# Antibody Fv variants against an acyl carrier protein

A serine of the kind that bears the phosphopantetheine arm in acyl carrier proteins marked this binding site, along with a hydrophobic patch and a run of acidic residues. The target was an acyl carrier protein from Pseudonocardiaceae, and the binder was an antibody Fv. Every structure and outcome here came from computational prediction, and none was measured in an experiment.

Target sequence: MNAVVVERAGEIKELVCRVLEIEPEKVSDTDLFTDDLGADSMKLIELLANLEIEFDVEIDEDEIERLVNLRGVYDVLSAALDA

Starting design: VH: EVQLVESGGGLVQPGGSLRLSCAASGFTFSVRRMNWVRQAPGKGLEWVGEIREGARSYTTHYAESVKGRFTISRDDSKNSLYLQMNSLKTEDTAVYYCARKAYTSLPGGGLVTLLDPWGQGTTVTVSS VL: DIVMTQTPLSLSVTPGQPASISCKSSQSLVAYYGRNKLNWVLQKPGQSPQRLIYEASIRDSGVPDRFSGSGSGTDFTLKISRVEAEDVGVYYCMQDYSLITFGQGTKLEIK

Computed backbone of the complex, before any changes:
Amino acid sequence: MNAVVVERAGEIKELVCRVLEIEPEKVSDTDLFTDDLGADSMKLIELLANLEIEFDVEIDEDEIERLVNLRGVYDVLSAALDA
Amino acid sequence: EVQLVESGGGLVQPGGSLRLSCAASGFTFSVRRMNWVRQAPGKGLEWVGEIREGARSYTTHYAESVKGRFTISRDDSKNSLYLQMNSLKTEDTAVYYCARKAYTSLPGGGLVTLLDPWGQGTTVTVSS
Amino acid sequence: DIVMTQTPLSLSVTPGQPASISCKSSQSLVAYYGRNKLNWVLQKPGQSPQRLIYEASIRDSGVPDRFSGSGSGTDFTLKISRVEAEDVGVYYCMQDYSLITFGQGTKLEIK
């Protein structure tokens, strides 16, 4: 796991919850954003854009398929930062 | 309503050039990866190439059969995709389709990308 | 450069009988979370291609339940449980794991 992701994990969670409009205190790393937490799946496009801006990285559009839970978000960001 | 409409097909001699257009409507064209697919008479479907969106610097990829002869471009201000075909061969005779790479929801949540929709095609005939 | 190989290339089926089409890829199509980037497309006579199945096994909207997709990794199958006259056309498997490539197509006819 990239050190920036580890250091900023709480901040990343806050960003994810804000964009997807989900309550942070109810979120585990493995809860599915859509089926478990009720997020609108089309907001995942907005989430991808926000992650690119916040971390100044490029994330392949196909990586949206991994943005299913918070673990997926950390993994995608870690890979983009290590590149 | 999402629509893709190809145009610019016609009869051209071997060694000639032709430019195809694909007019898009009903979606945000500038953020979508776009593709060309062709089908020679009595033959199967063949992917021709793709062009990425502006966020990916309009990067292109081509099938080996057309590399160096065909150029894909786009004009996001006109919602238009283009295929410039040079040094045409009789083997390039085909119906040419444009297709969008778009998102769809999975059962169980999340998104995947798919080719949807496809245009109706435009016919290119390369013959003496 | 993923090669997709379909068998058979032609099928002639009595109405009401099952049909099965195999598609093999030159490398694994398994993406994250066990997802297979394999699609089935039908081109009916005189029409543009239309998607039937995505992610190996998920039917597109409006596709009858007599169509089913299965398989994983490199080996995939499309089955039609009871062939009807409207099913005539050419069936293609298509991978979108790395760029896009199509199988050769399987022509389905009614005998």
């Amino acid at each position: 796991m990239n050190a920036v992701v580890v250091e900023r994990a709480g901040e990343i969670k806050e960003l994810v919850c804000r964009v997807l409009e989900i309550e942070p205190e109810k979120v585990s790393d493995t809860d599915l954003f859509t089926d478990d937490l009720g997020a609108d799946s089309m907001k995942l496009i907005e989430l991808l854009a926000n992650l690119e801006i916040e971390f100044d990285v490029e994330i392949d559009e196909d990586e949206i398929e991994r943005l299913v839970n918070l673990r997926g978000v950390y993994d995608v960001l870690s890979a983009a930062l290590d590149a | 309503e999402v629509q893709l409409v190809e145009s610019g097909g016609g009869l051209v001699q071997p060694g000639g050039s032709l430019r195809l257009s694909c007019a898009a409507s009903g979606f945000t064209f500038s953020v979508r990866r776009m593709n060309w697919v062709r089908q020679a008479p009595g033959k199967g479907l063949e992917w021709v190439g793709e062009i990425r969106e502006g966020a990916r610097s309009y990067t292109t990829h081509y099938a080996e059969s057309v590399k160096g002869r065909f150029t894909i471009s786009r004009d996001d201000s006109k919602n238009s995709l283009y295929l410039q075909m040079n040094s045409l061969k009789t083997e390039d005779t085909a119906v040419y389709y444009c297709a969008r790479k778009a998102y769809t929801s999975l059962p169980g949540g999340g998104l995947v990308t798919l080719l949807d929709p496809w245009g109706q095609g435009t016919t290119v005939t390369v013959s003496s | 450069d993923i090669v997709m190989t379909q068998t058979p290339l032609s099928l002639s089926v009595t109405p009401g009988q099952p049909a099965s089409i195999s598609c093999k890829s030159s490398q694994s199509l398994v993406a994250y979370y066990g997802r297979n980037k394999l699609n089935w497309v039908l081109q009916k006579p005189g029409q543009s291609p239309q998607r039937l199945i995505y992610e190996a096994s998920i039917r597109d909207s409006g596709v009858p339940d007599r169509f089913s997709g299965s398989g994983s990794g490199t080996d995939f199958t499309l089955k039609i449980s009871r062939v009807e006259a409207e099913d005539v056309g050419v069936y293609y498997c298509m991978q979108d794991y790395s760029l896009i490539t199509f199988g050769q197509g399987t022509k389905l006819e009614i005998k």

Binder residues are marked HC (heavy chain) or LC (light chain), and unmarked residues belong to the target. Numbering is sequential along each chain.

In the starting model, HC Arg32, HC Arg33 and HC Arg52 formed salt bridges with the target's Asp60 to Asp62 stretch, while HC Arg56 paired with Glu52. CDR-H3 laid HC Tyr103 and HC Leu111 against the patch around Ile45, and CDR-L1 met Glu65, Arg66 and Val68. Each trial was built on the current lead, the best design up to that point, and compared with it.

## Trial 1: HC V31T

HC Val31, in CDR-H1, only grazed the target's Glu61. Replacing it with threonine gave higher predicted affinity, and the mutation was kept.

The threonine also made little contact with Glu61. Farther away, the HC Gly110 backbone gained a hydrogen bond to Ser41, and HC Thr113 lost one to Glu65. These contacts did not clearly explain the gain.

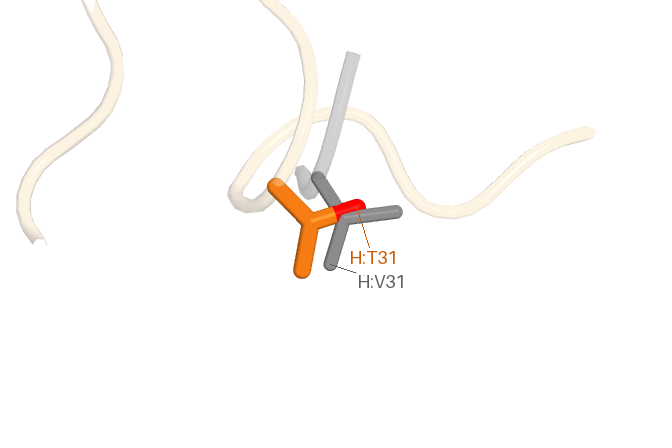
HC V31T, with the old side chain in gray and the new in orange; target residues, blue in the close-ups, were too distant to be drawn here. The close-ups each come from a single predicted structure, whose polar contacts are dashed; some don't hold up in repeat predictions, and the text doesn't count them.

## Trial 2: LC K37I

LC Lys37, which formed a salt bridge from CDR-L1 to the target's Glu65, was changed to isoleucine. Predicted binding was far weaker, and the lysine stayed.

The complex could not be modelled with confidence. A short, branched hydrocarbon probably left the Glu65 carboxylate without its countercharge.

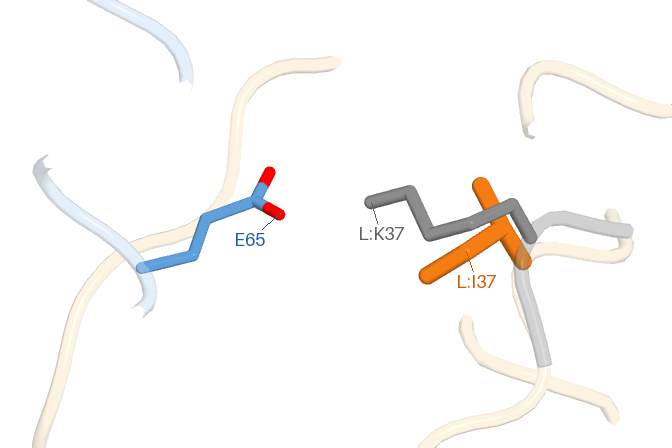
LC K37I beside target Glu65.

## Trial 3: HC Y103W, HC G110H and LC Y33V

HC Tyr103 rested on Ile45 and Ile64, and the HC Gly110 backbone hydrogen-bonded to Ser41. LC Tyr33 lay against Arg66 and Val68 and bonded to the Arg66 backbone. With tryptophan, histidine and valine in their respective places, predicted affinity was much lower, so all were discarded.

No reliable binding geometry emerged. Crowding in CDR-H3 or loss of the CDR-L1 ring could have been responsible, but the effects could not be separated.

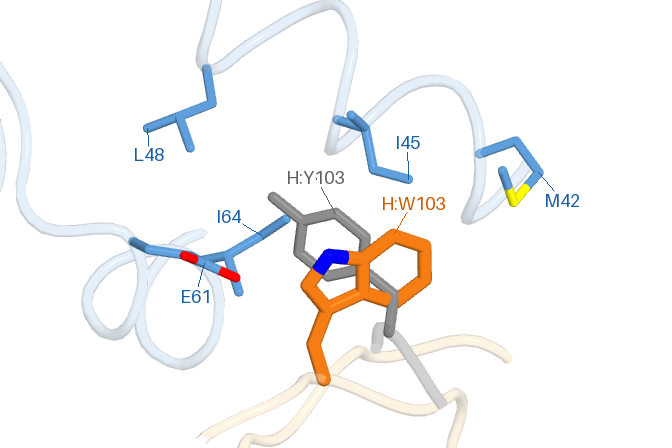
HC Y103W among target Met42, Ile45, Leu48, Glu61 and Ile64.

## Trial 4: LC R35N

Asparagine replaced LC Arg35, a CDR-L1 residue that hydrogen-bonded to the backbone of Glu65. The variant had far weaker predicted binding and was set aside.

Its placement on the target was too uncertain for contacts to be read. Asparagine can donate hydrogen bonds, but it was probably too short to reach that backbone.

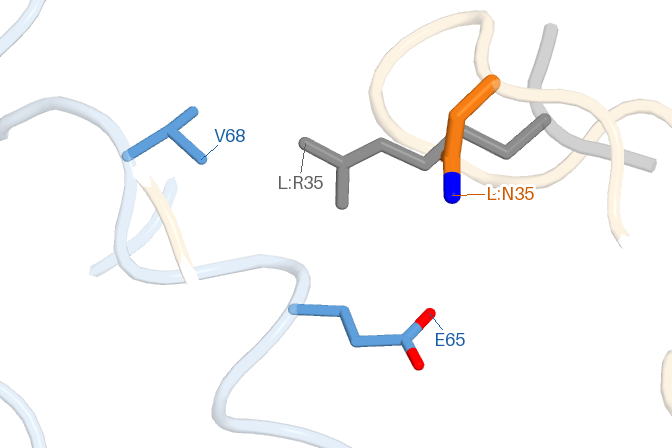
LC R35N with target Glu65 and Val68.

## Trial 5: HC S105E

HC Ser105, in CDR-H3, scarcely reached the target's Ser41 and was mutated to glutamate. Predicted binding became stronger, making this variant the current lead.

HC Glu105 both hydrogen-bonded to Ser41 and packed against it. The longer side chain seemed to close a gap, offering a good acceptor to the serine.

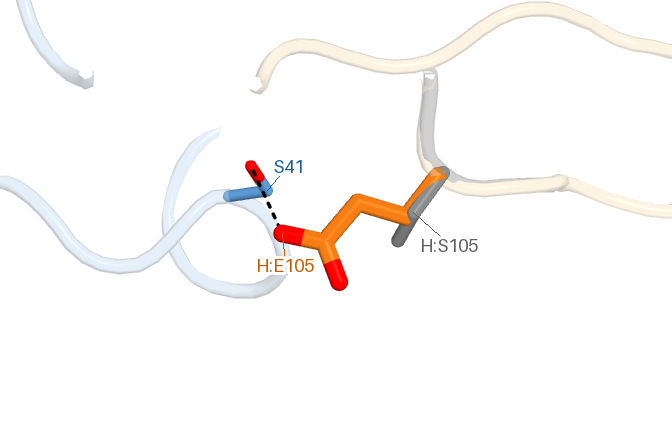
HC S105E next to target Ser41.

## Trial 6: HC Y103F, HC T113L and LC Y32K

In CDR-H3, HC Tyr103 sat on Ile45 and Ile64, while HC Thr113 had a hydrogen bond to Asp62 and a backbone hydrogen bond to Glu65. In CDR-L1, LC Tyr32 lay against Arg66 and hydrogen-bonded to it. Changing them to phenylalanine, leucine and lysine gave higher predicted affinity, and all three mutations were carried forward.

HC Phe103 touched Ile45, Glu61 and Ile64, and HC Leu113 covered Glu61 and Asp62. LC Lys32 still contacted Arg66 but brought a positive charge close to it. HC Arg33 and HC Arg56 picked up salt bridges to Asp60, whereas HC Leu111 left Leu44 and hydrogen bonds to the Ile59 and Arg66 backbones disappeared. The new packing and charge pairing may have outweighed the losses, though no single mutation could be credited.

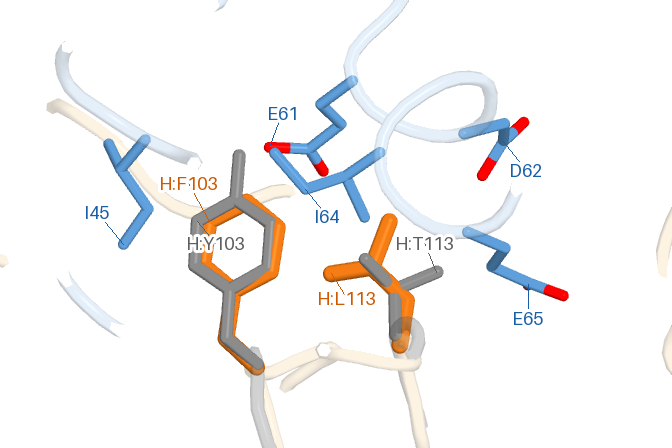
HC Y103F and HC T113L with target Ile45, Glu61, Asp62, Ile64 and Glu65.

## Trial 7: LC K32Y

LC Lys32, lying against the similarly charged Arg66, was returned to tyrosine. Predicted affinity was higher, and this design became the current lead.

The tyrosine packed against Arg66 and hydrogen-bonded to it, while LC Tyr33 recovered its bond to the Arg66 backbone. Trading charge repulsion for an aromatic face probably helped. By inference, the previous gain had come from one or both HC mutations, despite the lysine.

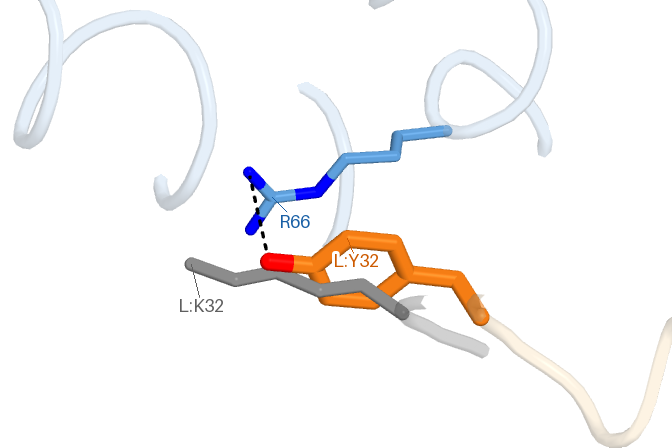
LC K32Y beside target Arg66.

## Trial 8: LC Y32F

Phenylalanine at LC Tyr32 removed the hydroxyl from a residue that both packed against Arg66 and hydrogen-bonded to it. Predicted binding was about the same, and the current lead kept its tyrosine.

The ring stayed on Arg66 without the hydrogen bond. Together with the lysine result, this suggested that an uncharged ring mattered more than the hydroxyl.

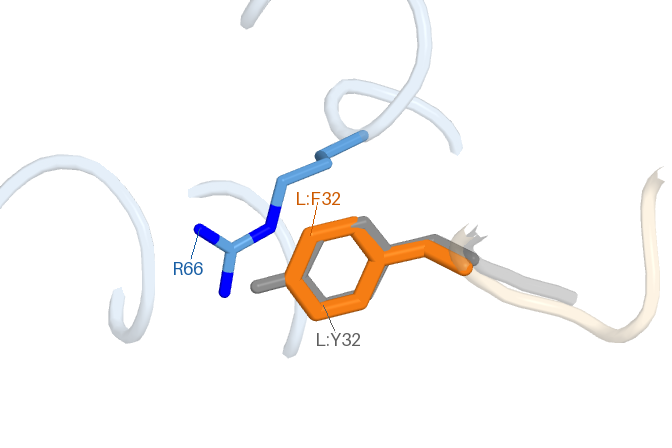
LC Y32F beside target Arg66.

## Trial 9: HC G110Q

HC Gly110, whose backbone bonded to Ser41 from CDR-H3, was given a glutamine side chain. This left predicted affinity essentially unchanged, so the mutation was not adopted.

HC Gln110 hydrogen-bonded to Thr34 and touched Val68, but the Ser41 bond was gone. The new contacts may simply have offset the lost one.

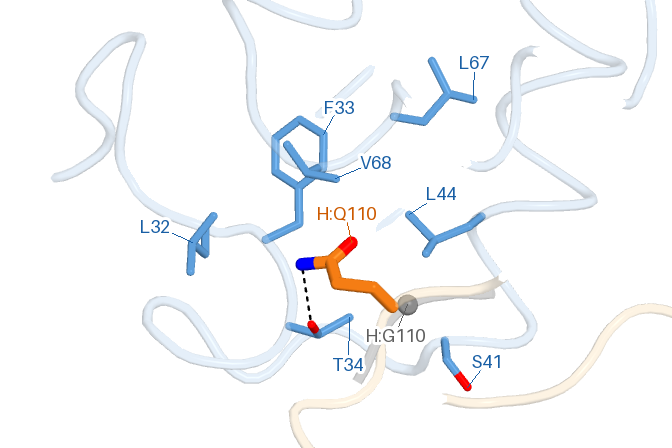
HC G110Q among target residues including Thr34, Ser41, Leu44 and Val68.

## Trial 10: HC R56K

In the current lead, HC Arg56 of CDR-H2 formed salt bridges with Glu58 and Asp60 and leaned on the latter. Substituting lysine made no appreciable difference to predicted binding, and arginine was retained.

Lysine reproduced those contacts, suggesting that either long, positive side chain could serve here.

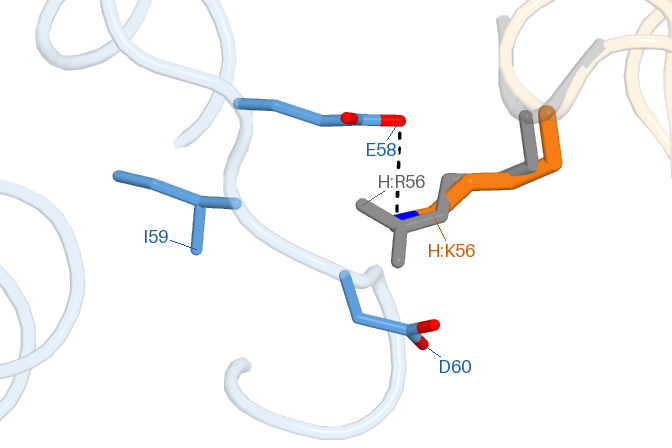
HC R56K with target Glu58, Ile59 and Asp60.

## Trial 11: HC R52Y

HC Arg52, another CDR-H2 salt-bridge partner of Asp60, became tyrosine. Predicted affinity held roughly steady, and the current lead stood.

The tyrosine only brushed Asp60 and Asp62. Meanwhile, HC Arg56 moved from Glu58 and Asp60 to the target's Glu52 and the Ile59 backbone. The lost bridges appeared dispensable, perhaps because HC Arg33 still paired with Asp60.

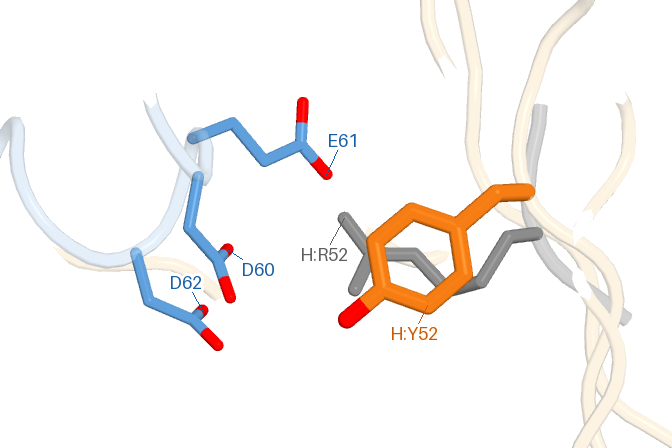
HC R52Y near target Asp60, Glu61 and Asp62.

## Trial 12: HC L113F

HC Leu113, packed against Glu61 and Asp62, was enlarged to phenylalanine. The result was much weaker predicted binding, and leucine stayed.

The ring kept those contacts and reached Ile64, and a backbone hydrogen bond to Glu65 appeared. However, HC Arg33 and HC Phe103 stopped packing against Glu61, LC Tyr32 lost its bond to Arg66, and HC Glu105 came near the like-charged Asp40. The rigid ring probably made room for itself at the expense of the wider interface.

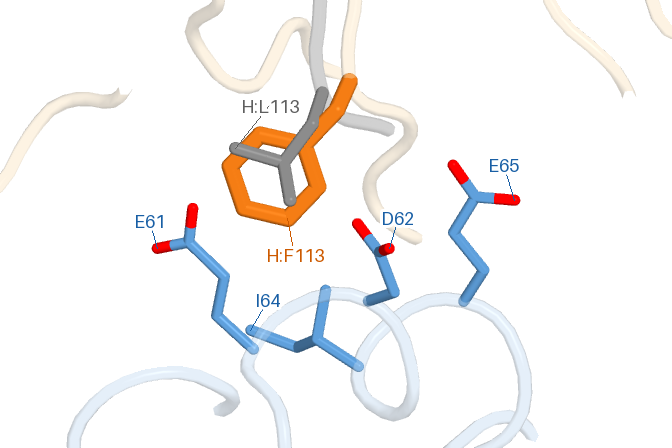
HC L113F with target Glu61, Asp62, Ile64 and Glu65.

## Trial 13: HC L113N, LC Y33W and LC K37Y

HC Leu113 covered Glu61 and Asp62, LC Tyr33 engaged Arg66 and Val68, and LC Lys37 paired with Glu65. They became asparagine, tryptophan and tyrosine, respectively. Predicted affinity came out far lower, and none was kept.

HC Asn113 hydrogen-bonded to Glu61 and Asp62, with a backbone bond to Glu65. LC Trp33 retained only the packing against Arg66. LC Tyr37 hydrogen-bonded to Glu65, which gained a salt bridge from LC Arg35. Elsewhere, HC Arg33 let go of Glu61, and LC Tyr32 no longer packed against Arg66. The added polar contacts apparently did not make up for the losses. Removing LC Lys37 was a plausible cause given trial 2, but it was not isolated here.

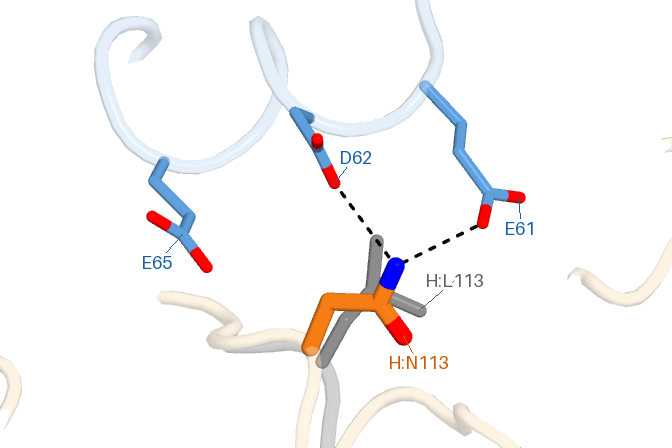
HC L113N with target Glu61, Asp62 and Glu65.

## Trial 14: HC F103L

Leucine took the place of HC Phe103, which spanned Ile45, Glu61 and Ile64. Predicted binding was weaker, so phenylalanine remained.

Leucine held both isoleucines but missed Glu61, and HC Arg33 also lost its packing there. Hydrophobicity alone seemed insufficient, with the broad, flat ring likely filling this space better.

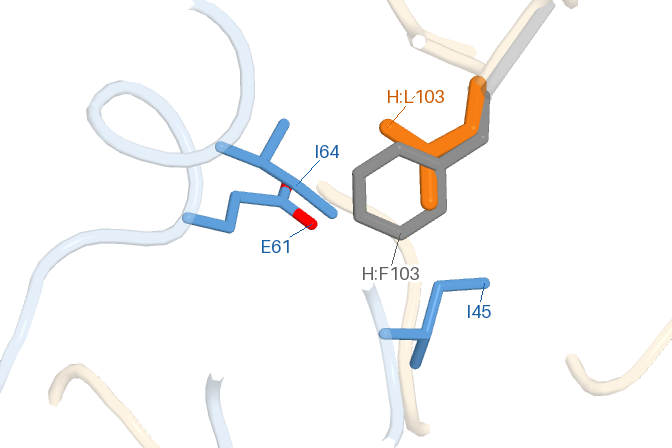
HC F103L against target Ile45, Glu61 and Ile64.

## Trial 15: HC F103M, LC Y32F and LC Y33R

HC Phe103 contacted Ile45, Glu61 and Ile64. LC Tyr32 and LC Tyr33 both packed against and hydrogen-bonded to Arg66, with LC Tyr33 also touching Val68. Introducing methionine, phenylalanine and arginine in that order gave much lower predicted affinity, and the set was dropped.

HC Met103 lost Glu61, as leucine had. LC Phe32 lay against Glu65, Arg66 and Val68, while LC Arg33 touched only Val68. Since LC Y32F alone had been neutral, suspicion fell on the other two mutations, each of which removed a ring, though their shares were unknown.

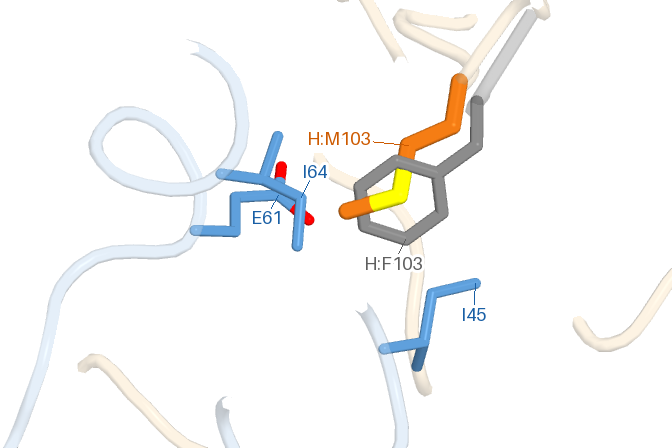
HC F103M against target Ile45, Glu61 and Ile64.

## Trial 16: HC R33Y

From CDR-H1, HC Arg33 formed salt bridges with Asp60, Glu61 and Asp62 and rested on Glu61. With tyrosine there, predicted binding was far weaker, and the arginine was kept.

HC Tyr33 hydrogen-bonded to Asp60 and the Glu61 backbone and still packed against Glu61. HC Arg56 shifted much as it had, without net cost, in trial 11. The likelier cause was therefore the loss of positive charge at the center of the acidic cluster.

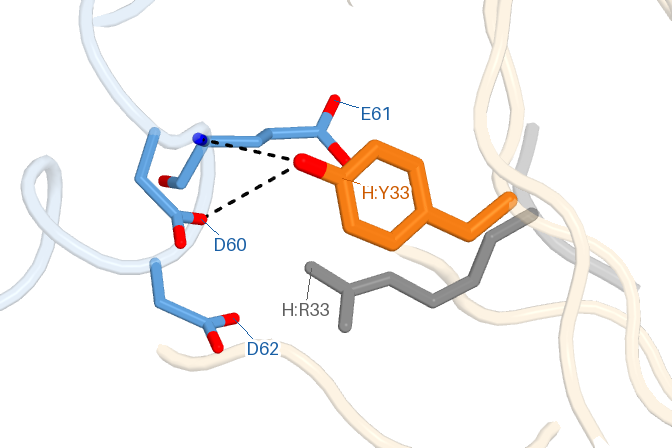
HC R33Y facing target Asp60, Glu61 and Asp62.

## Trial 17: LC R35Q

LC Arg35, hydrogen-bonded to the Glu65 backbone, was changed to glutamine. The variant showed lower predicted affinity and was not carried forward.

Glutamine made only marginal contact with Glu65, and both LC Tyr32 and LC Tyr33 lost their hydrogen bonds to Arg66. As with asparagine, a shorter, neutral side chain seemed unable to hold CDR-L1 in position.

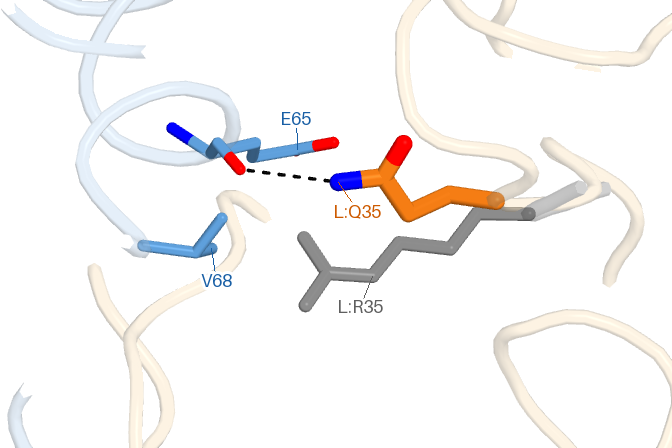
LC R35Q with target Glu65 and Val68.

## Trial 18: HC L111F

HC Leu111 of CDR-H3, nestled among Ser41, Leu44, Ile45 and Ile64, was replaced by phenylalanine. This made predicted binding weaker, and the mutation was discarded.

The ring kept Ser41, Ile45 and Ile64 but exchanged Leu44 for Met42. Branched leucine may have matched the contour of the patch more closely.

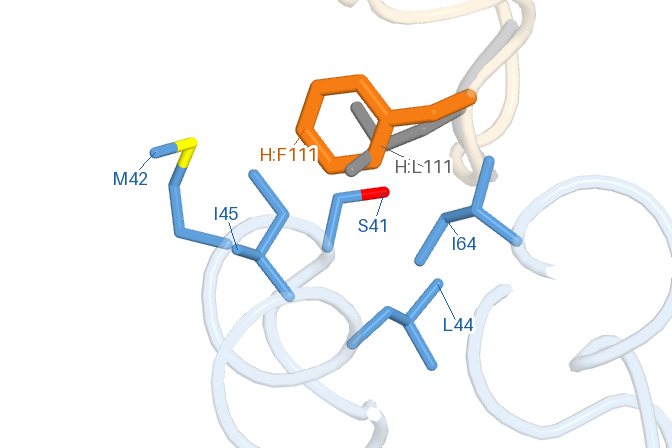
HC L111F among target Ser41, Met42, Leu44, Ile45 and Ile64.

## The best design

The design from trial 7 was the best overall, with far higher predicted affinity than the start. It carried HC V31T, HC Y103F, HC S105E and HC T113L, and its light chain matched the starting one.

Final design: VH: EVQLVESGGGLVQPGGSLRLSCAASGFTFSTRRMNWVRQAPGKGLEWVGEIREGARSYTTHYAESVKGRFTISRDDSKNSLYLQMNSLKTEDTAVYYCARKAFTELPGGGLVLLLDPWGQGTTVTVSS VL: DIVMTQTPLSLSVTPGQPASISCKSSQSLVAYYGRNKLNWVLQKPGQSPQRLIYEASIRDSGVPDRFSGSGSGTDFTLKISRVEAEDVGVYYCMQDYSLITFGQGTKLEIK

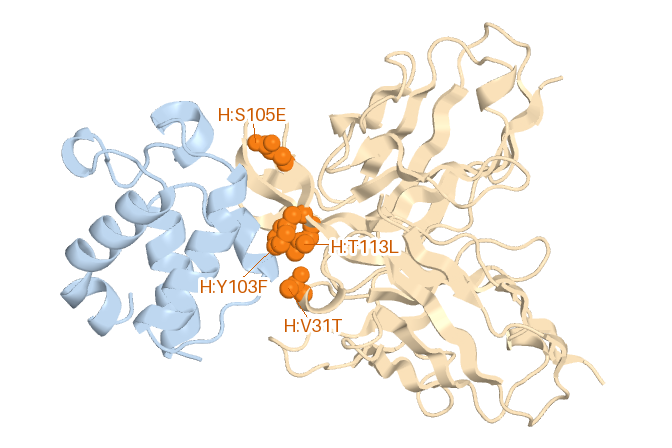
The whole final complex, with the target in pale blue, the binder in pale orange and the side chains that differ from the start as orange spheres.

## What the predictions favored

Against the target's Asp60 to Asp62 stretch, the predictions favored a centrally placed positive charge, supplied by HC Arg33. Its neighbors were more forgiving: HC Arg56 could be lysine, and HC Arg52 could be tyrosine. At Glu65, long basic side chains were preferred, with LC Lys37 meeting the carboxylate and LC Arg35 the backbone.

In CDR-H3, shape appeared to count as much as hydrophobicity. The best combination put HC Phe103 and HC Leu111 on the Ile45 and Ile64 patch, HC Leu113 over Glu61 and Asp62, and HC Glu105 within hydrogen-bonding reach of Ser41. Arg66 was best met by an uncharged aromatic ring at LC position 32. LC Tyr33 also sat there, but it was only ever changed alongside other residues, so its own contribution remained uncertain. Threonine was preferred to valine at HC position 31 for no evident reason.

The predictions argued against neutral replacements for HC Arg33, LC Arg35 or LC Lys37, a lysine facing Arg66, leucine in place of HC Phe103, and phenylalanine in place of HC Leu111 or HC Leu113. Extra contacts at a mutated position were a poor guide when the surrounding interface lost its own.